The starting design was a 117-residue nanobody (VHH) directed against the mannose-specific EIIA component of a phosphotransferase system (PTS) from Lactobacillaceae. All structures and binding effects described here were predicted by computation, not measured in a laboratory.

Target sequence: MLAFVVVSHGSFAQGVVDSSYMIFGKQDKVQTVTFQLDEEPNELADKLAAAVARFDADDQVLFLVDLWGGSPFNAASRIVAEHTERMGLITGLNLPMLIEAYTVRDKPIDEVIAHLEETGKIGIKHLKLLQDDGEDEPL

Starting nanobody sequence: QVQLQESGGGLVQPGGSLRLSCAASGSVSRINLMGWYRQAPGKQRELVAAIDSDGVTTYADSVKGRFTISRDNAKNTVYLQMNSLKPEDTAVYYCTAIIESSPTFYWGQGTQVTVSS

Predicted structure:
Amino acid sequence: MLAFVVVSHGSFAQGVVDSSYMIFGKQDKVQTVTFQLDEEPNELADKLAAAVARFDADDQVLFLVDLWGGSPFNAASRIVAEHTERMGLITGLNLPMLIEAYTVRDKPIDEVIAHLEETGKIGIKHLKLLQDDGEDEPL
Amino acid sequence: QVQLQESGGGLVQPGGSLRLSCAASGSVSRINLMGWYRQAPGKQRELVAAIDSDGVTTYADSVKGRFTISRDNAKNTVYLQMNSLKPEDTAVYYCTAIIESSPTFYWGQGTQVTVSS
């Protein structure tokens, strides 16, 4: 089964998971990990390892991470490096991405990741005040 | 683009030591992770050691206490000090990196380590 570890600086991971449960109800095999201001990177690494250990040994694991290159990313990427055949990592975590992950989690992890990279961007829209598409089209 | 160049492999007797080096060159942005994998004949490639940009390290259980990974950020270089070498450490050792500009693992060409009397 595809399991999720949702990890962030601060409480963002908890908040986005709570919001996702309002929309879809509680989901199985979802762990949240937060990196707190007073924690060291090694403490975060231990928390991530503990979260993964709560899953079954044959589960695939996708890390949903807030930002590329931060301490949550670093710690998760080291775990993925140990298990590249069954684990993956995507950054840019947002609510549309997480919700879509629940709907496609039956697919192979590589297909899920590719889908989420696209879907995570779809919810970002600018409400235009006027219907003016002339600037976006060649004359 | 980015190139990873390994050095320091060779033939060594059991109980001996080797030090591997890997330098990243080319269009190198910030390096998030550097590390070493190894592959023995007929076996899958396995992680040996990694060090991230926070300085946090990971080691395979089979090498803990014998191998030490370190990094020189100014030179974009990672080192693997291999002590108390055993015949089962015989493998091709590959340098790997995650670099900010690309969402993939970069790989070196590999360096042979052979532990034999």
């Amino acid at each position: 089964m595809l399991a999720f570890v949702v990890v962030s600086h601060g409480s963002f991971a908890q908040g986005v998971v709570d919001s996702s449960y309002m929309i879809f109800g509680k989901q199985d095999k979802v762990q949240t990990v937060t990196f707190q201001l007073d924690e060291e990177p090694n403490e975060l690494a231990d928390k991530l390892a503990a979260a993964v250990a709560r899953f079954d040994a044959d589960d695939q694991v996708l890390f949903l991470v807030d930002l590329w290159g931060g301490s949550p990313f670093n710690a998760a990427s080291r775990i993925v490096a140990e298990h590249t055949e069954r684990m993956g990592l995507i950054t840019g975590l947002n609510l549309p991405m997480l919700i879509e992950a629940y709907t496609v989690r039956d697919k192979p992890i590589d297909e899920v990741i590719a889908h989420l990279e696209e879907t995570g961007k779809i919810g970002i829209k600018h409400l235009k005040l006027l219907q003016d598409d002339g600037e976006d089209e060649p004359l | 683009q980015v190139q990873l160049q390994e050095s320091g492999g060779g033939l060594v007797q059991p109980g001996g030591s080797l030090r591997l080096s890997c330098a990243a060159s080319g269009s190198v942005s910030r390096i998030n992770l550097m590390g070493w994998y190894r592959q023995a004949p007929g076996k899958q490639r396995e992680l040996v050691a990694a060090i991230d940009s926070d300085g946090v390290t990971t080691y395979a259980d089979s090498v803990k206490g014998r191998f030490t990974i370190s990094r020189d950020n100014a030179k974009n270089t990672v080192y693997l000090q291999m002590n108390s070498l055993k015949p089962e450490d015989t493998a091709v050792y590959y340098c790997t990196a995650i670099i900010e500009s690309s969402p993939t693992f970069y790989w070196g060409q590999g360096t042979q380590v052979t532990v034999s009397s």

Residues are numbered sequentially along each chain, not by an antibody scheme. The nanobody sat against a largely helical surface and a neighbouring loop. In CDR2, Asp52 formed a salt bridge with target Arg78, Thr58 hydrogen-bonded to that arginine, and Ser53 hydrogen-bonded to target Asn74. Nanobody Asp54 bonded to target Ser71 and Asn74, while Val56 lay against target Pro41, Asn42 and Arg78.

In CDR1, Asn32 contacted target Trp68 and Phe73, and Leu33 leaned on target Arg78. The CDR3 residues Ile98, Glu100 and Pro103 gathered around Trp68 in the target's loop. From the framework, Tyr37 bonded to the backbone of target Ala81, and Leu47 covered target Ala81 and Glu82.

Every change below was in the nanobody. Each variant was made from, and compared with, the working design, meaning the highest-ranked sequence at that point.

## Variant 1: positions 32 and 100

With p.Asn32Leu + p.Glu100Gln, the nanobody was predicted to bind better than the starting design. In CDR1, Asn32 had hydrogen-bonded to target Trp68 and rested on Phe73. Leucine gave up the bond but fitted against target Trp68, Gly69 and Phe73. In CDR3, Gln100 still bonded to Trp68, doing so through its own backbone.

A nonpolar side chain plausibly suited this aromatic patch, and removing a negative charge may have helped against an acidic target. Neither change was tested alone, so the credit belonged to the pair. Both entered the working design.

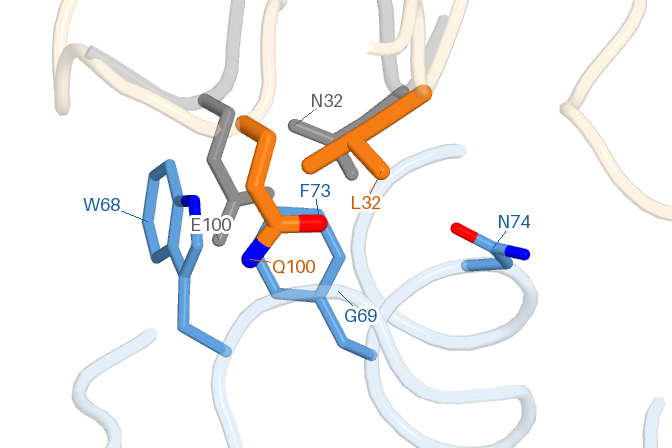
Close-up of p.Asn32Leu + p.Glu100Gln with target Trp68, Gly69, Phe73 and Asn74, showing old side chains in gray, new ones in orange and target residues in blue. In every panel, a dashed line is a polar contact in that particular model; the description keeps to bonds found in a majority of the models.

## Variant 2: position 53

The CDR2 change p.Ser53His ranked lower and was set aside. Serine had hydrogen-bonded to target Asn74, whereas histidine only grazed it. Histidine can form hydrogen bonds too, but its ring probably could not place a polar atom where the short serine had held its hydroxyl.

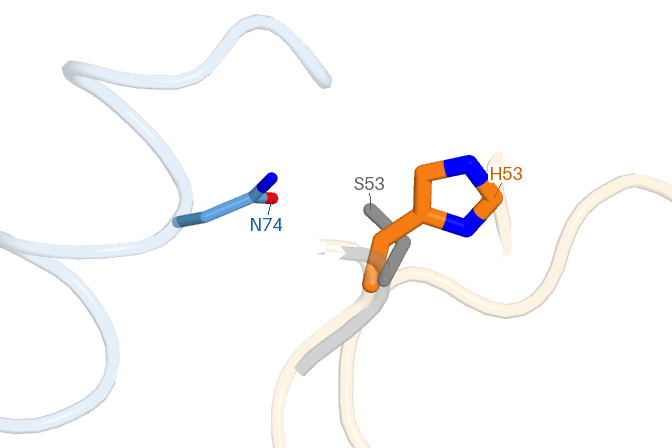
Close-up of p.Ser53His with target Asn74.

## Variant 3: position 53

For p.Ser53Phe, predicted binding was much weaker, and the change was dropped. The modelling could not place this variant reliably on the target, so its contacts were unknown. Phenylalanine has no polar side-chain group to replace the serine's bond to target Asn74, and its bulk may also have crowded the site.

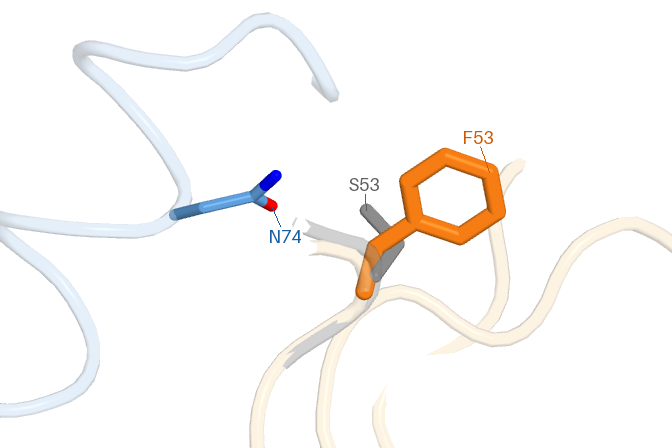
Close-up of p.Ser53Phe with target Asn74.

## Variant 4: position 52

The change p.Asp52Ser was expected to hurt badly and was not kept. In CDR2, Asp52 had lain against target Asn74 and Arg78 and paired its negative charge with the arginine. Serine is shorter and neutral, so it could not form that salt bridge. No dependable binding arrangement emerged, which suggested that the charge pair helped anchor the loop.

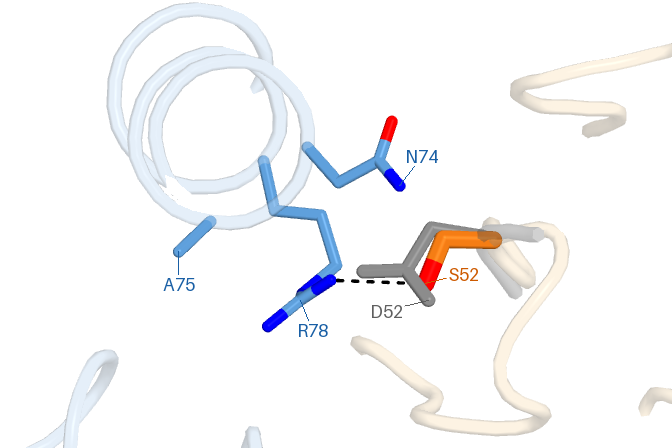
Close-up of p.Asp52Ser with target Asn74, Ala75 and Arg78.

## Variant 5: position 58

Introducing p.Thr58Glu gave a variant that ranked far lower and was discarded. At the end of CDR2, Thr58 had hydrogen-bonded to target Arg78 and touched Glu82. A glutamate might in principle pair with the arginine, but it would also bring a longer, negative side chain close to the target's own glutamate. Repulsion and loss of the hydroxyl were both possible causes, although the modelled complex was too uncertain to distinguish them.

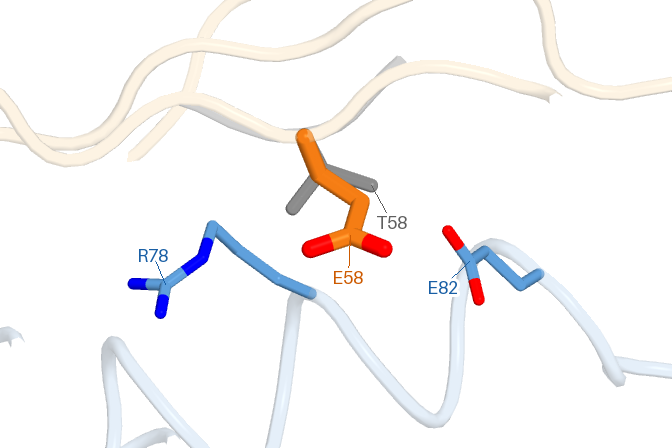
Close-up of p.Thr58Glu with target Arg78 and Glu82.

## Variant 6: positions 56 and 58

The pair p.Val56Ile + p.Thr58Ser left predicted binding about the same. Ile56 lay against target Pro41, Asn42 and Arg78, just as valine had. Ser58 kept the hydrogen bond to target Arg78 but no longer touched Glu82.

Both changes preserved the original chemistry, a branched nonpolar group at 56 and a small hydroxyl-bearing one at 58, which probably explained the tolerance. Opposing effects could also have cancelled. The working design retained Val56 and Thr58.

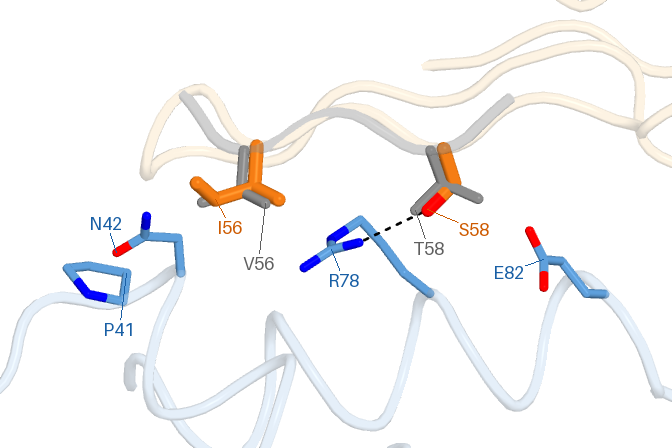
Close-up of p.Val56Ile + p.Thr58Ser with target Pro41, Asn42, Arg78 and Glu82.

## Variant 7: positions 53 and 56

Combining p.Ser53Gln + p.Val56Ser was predicted to weaken binding greatly, and neither change was retained. Glutamine lengthened the side chain that had bonded to target Asn74, while serine removed much of the nonpolar surface that had met target Pro41, Asn42 and Arg78. Either could have unsettled CDR2. The variant had no trustworthy placement, and the loss could not be assigned to one change.

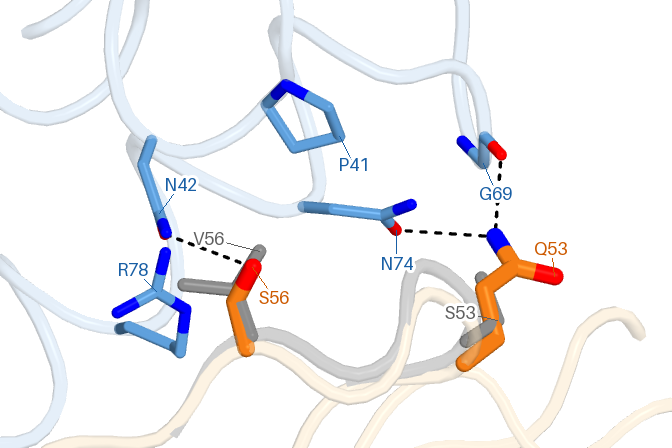
Close-up of p.Ser53Gln + p.Val56Ser with target Pro41, Asn42, Gly69, Asn74 and Arg78.

## Variant 8: position 103

The variant carrying p.Pro103Ala ranked far lower, so proline stayed. In the working design, this CDR3 proline only brushed target Trp68, and alanine did likewise. The contacts therefore did not explain the result. Because proline restricts the backbone, it may have been holding CDR3 in a useful shape.

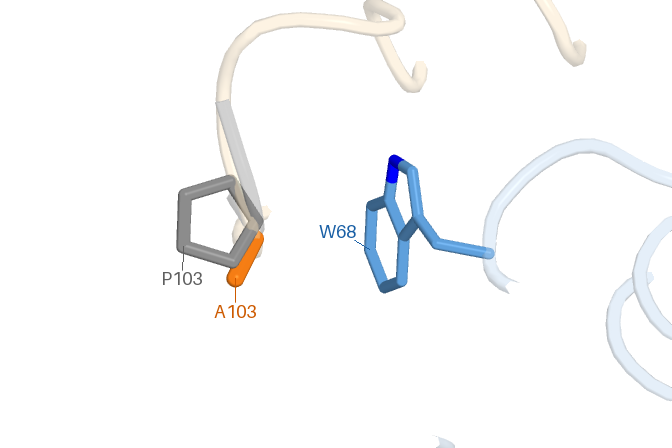
Close-up of p.Pro103Ala with target Trp68.

## Variant 9: position 98

With p.Ile98Thr, the nanobody was predicted to bind more tightly. Ile98 in CDR3 had rested against target Trp68, whereas threonine made no consistent contact with the target. The gains appeared elsewhere: nanobody Ile99 formed a backbone hydrogen bond to Trp68, Gln100 gained a bond to the backbone of Trp68, and Leu33 reached target Ser77. Nanobody Thr58 lost its contact with target Glu82.

The smaller, more polar threonine may have let CDR3 settle differently around the tryptophan, trading one nonpolar contact for hydrogen bonds from its neighbours. Thr98 joined Leu32 and Gln100 in the working design.

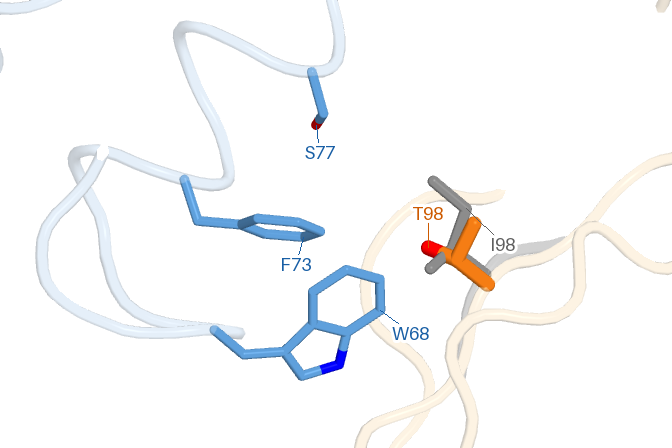
Close-up of p.Ile98Thr with target Trp68, Phe73 and Ser77.

## Variant 10: position 32

The change p.Leu32Gln was expected to hurt substantially and was rejected. Glutamine still met target Gly69 and Phe73 but lost the leucine's contact with Trp68. Hydrogen bonds from nanobody Arg30 to the backbone of target Gly69, and from Gln100 to the backbone of Trp68, also disappeared. Nanobody Thr58 regained its contact with target Glu82, evidently without making up the difference.

This single change supported the inference that the aromatic patch preferred leucine to a polar amide, perhaps because leucine also steadied the surrounding bonds.

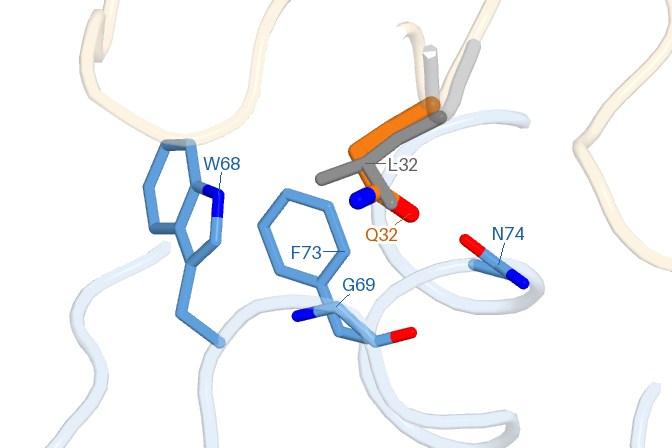
Close-up of p.Leu32Gln with target Trp68, Gly69, Phe73 and Asn74.

## Variant 11: position 58

Predicted binding was far worse with p.Thr58Gly, and threonine was kept. Thr58 had both hydrogen-bonded to and lain against target Arg78. Glycine removed the side chain and added backbone flexibility, and no reliable complex was obtained. Together with the poor result for glutamate and the tolerated pair containing serine, this pointed to a preference for a short side chain bearing a hydroxyl.

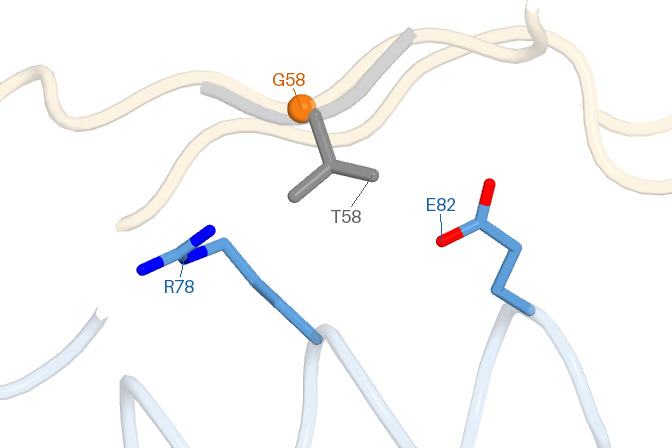
Close-up of p.Thr58Gly, laid onto the earlier design's pose, with target Arg78 and Glu82.

## Variant 12: positions 32 and 56

The combination p.Leu32Phe + p.Val56Tyr ranked much lower and went no further. It put aromatic rings where leucine had fitted against target Trp68, Gly69 and Phe73, and valine against target Pro41, Asn42 and Arg78. One or both rings may have been too large. With the position on the target unresolved and neither change tested alone, that remained conjecture.

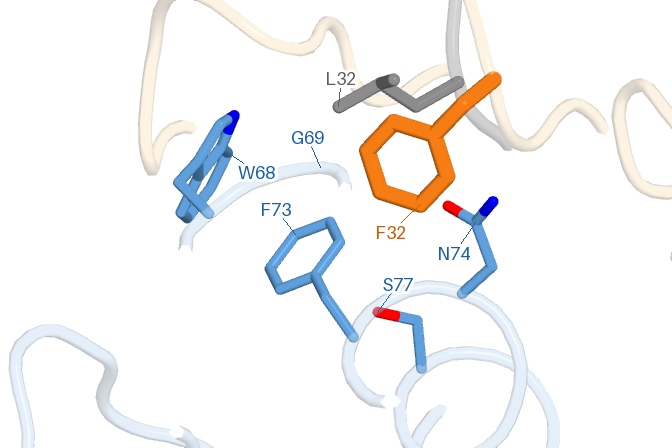
Close-up of p.Leu32Phe with target Trp68, Gly69, Phe73, Asn74 and Ser77.

## Variant 13: position 52

Made again, now in the design containing Thr98, p.Asp52Ser was predicted to bind much more weakly and was dropped. As before, it removed the aspartate that had contacted target Asn74 and formed the salt bridge with Arg78, and the variant could not be placed with confidence. The altered CDR3 contacts apparently had not reduced the dependence on Asp52.

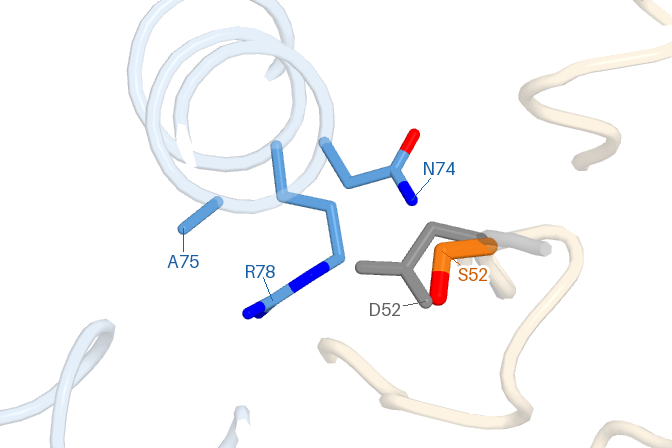
Close-up of p.Asp52Ser, laid onto the earlier design's pose, with target Asn74, Ala75 and Arg78.

## Variant 14: positions 33 and 102

Together, p.Leu33His + p.Ser102Ile were expected to hurt severely, and both were discarded. Leu33 in CDR1 had lain against target Ser77 and Arg78, while Ser102 in CDR3 had only skimmed target Trp68. A polar ring may have fitted poorly beside the arginine, or the branched isoleucine may have disturbed CDR3. The prediction gave no clear binding geometry with which to separate these possibilities.

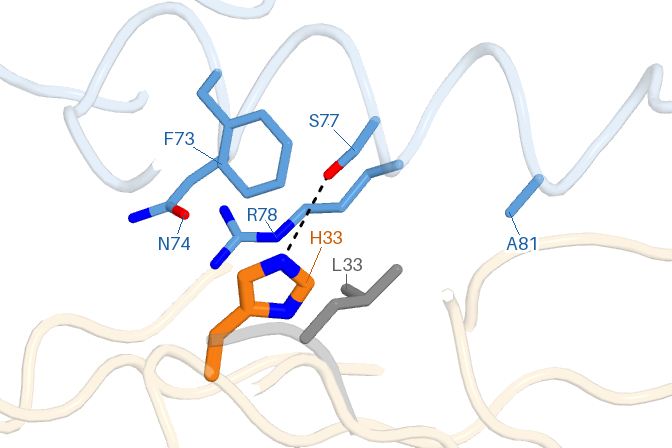
Close-up of p.Leu33His with target Phe73, Asn74, Ser77, Arg78 and Ala81.

## Variant 15: positions 33 and 103

The variant with p.Leu33Tyr + p.Pro103Asn ranked far below the working design, which stayed unchanged. Its placement on the target was uncertain. Tyrosine might have crowded target Ser77 and Arg78, where leucine had sat. However, replacing the proline beside target Trp68 had already been costly by itself with alanine, so this result did not establish that tyrosine was to blame.

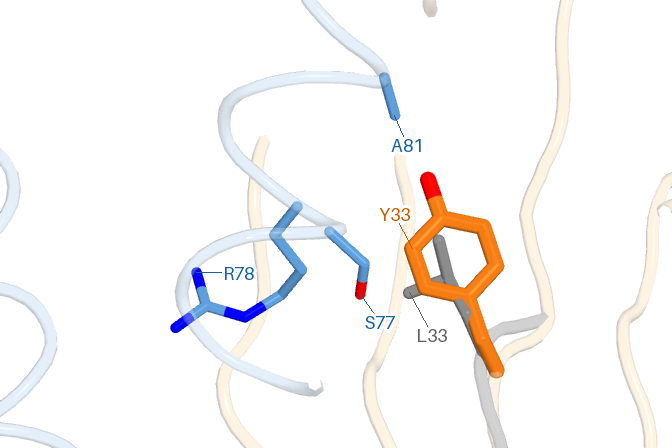
Close-up of p.Leu33Tyr, laid onto the earlier design's pose, with target Ser77, Arg78 and Ala81.

## Variant 16: position 53

With p.Ser53Tyr, the nanobody was predicted to bind worse, and serine remained. Tyrosine made only glancing contact with target Asn74 and did not restore the hydrogen bond, presumably because its hydroxyl lay too far from the backbone. Every larger residue tried here had ranked lower, though size alone did not explain why tyrosine and histidine cost less than phenylalanine.

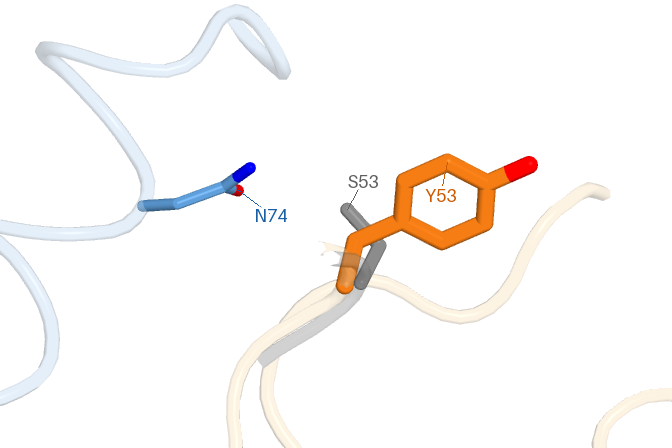
Close-up of p.Ser53Tyr with target Asn74.

## The final design and what the target favored

The best design overall was variant 9, which carried p.Asn32Leu + p.Ile98Thr + p.Glu100Gln. It was predicted to bind far better than the starting design, with moderate confidence in the modelled interface.

Final nanobody sequence: QVQLQESGGGLVQPGGSLRLSCAASGSVSRILLMGWYRQAPGKQRELVAAIDSDGVTTYADSVKGRFTISRDNAKNTVYLQMNSLKPEDTAVYYCTATIQSSPTFYWGQGTQVTVSS

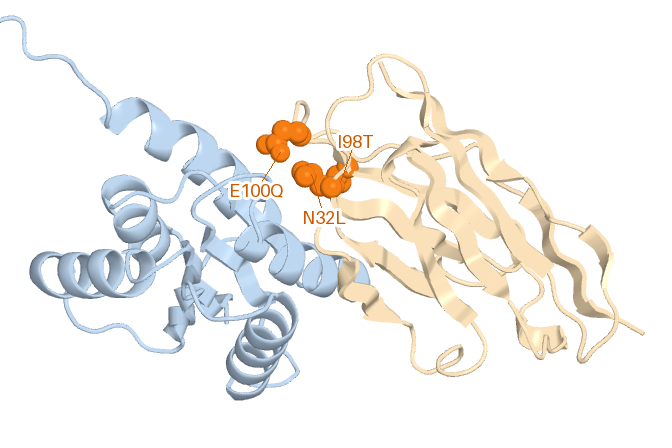
The whole final complex, with the target in pale blue, the nanobody in pale orange and the side chains that differ from the start as orange spheres.

On the helical surface, the predictions favored keeping CDR2 compact and polar around target Asn74 and Arg78. That meant a negative Asp52 for the salt bridge, a small Ser53 for the bond to Asn74, and a short hydroxyl-bearing residue at 58. Valine suited position 56, and isoleucine was tolerated alongside Ser58. Nanobody Leu33 also lay against this surface but was changed only in pairs, while Tyr37, Leu47 and Asp54 made contacts whose importance was never tested.

Around target Trp68, Gly69 and Phe73, the predictions favored a medium-sized nonpolar leucine at nanobody position 32, accompanied by a hydrogen bond from Arg30. In CDR3 they favored threonine over isoleucine at 98, with Ile99 and Gln100 bonding to Trp68, and the retention of Pro103 despite its slight contact.

The predictions argued against serine at 52, bulky residues at 53, glutamate or glycine at 58, glutamine at 32 and alanine at 103. Rings at 32, 33 and 56 also warranted caution, although that evidence came only from paired changes.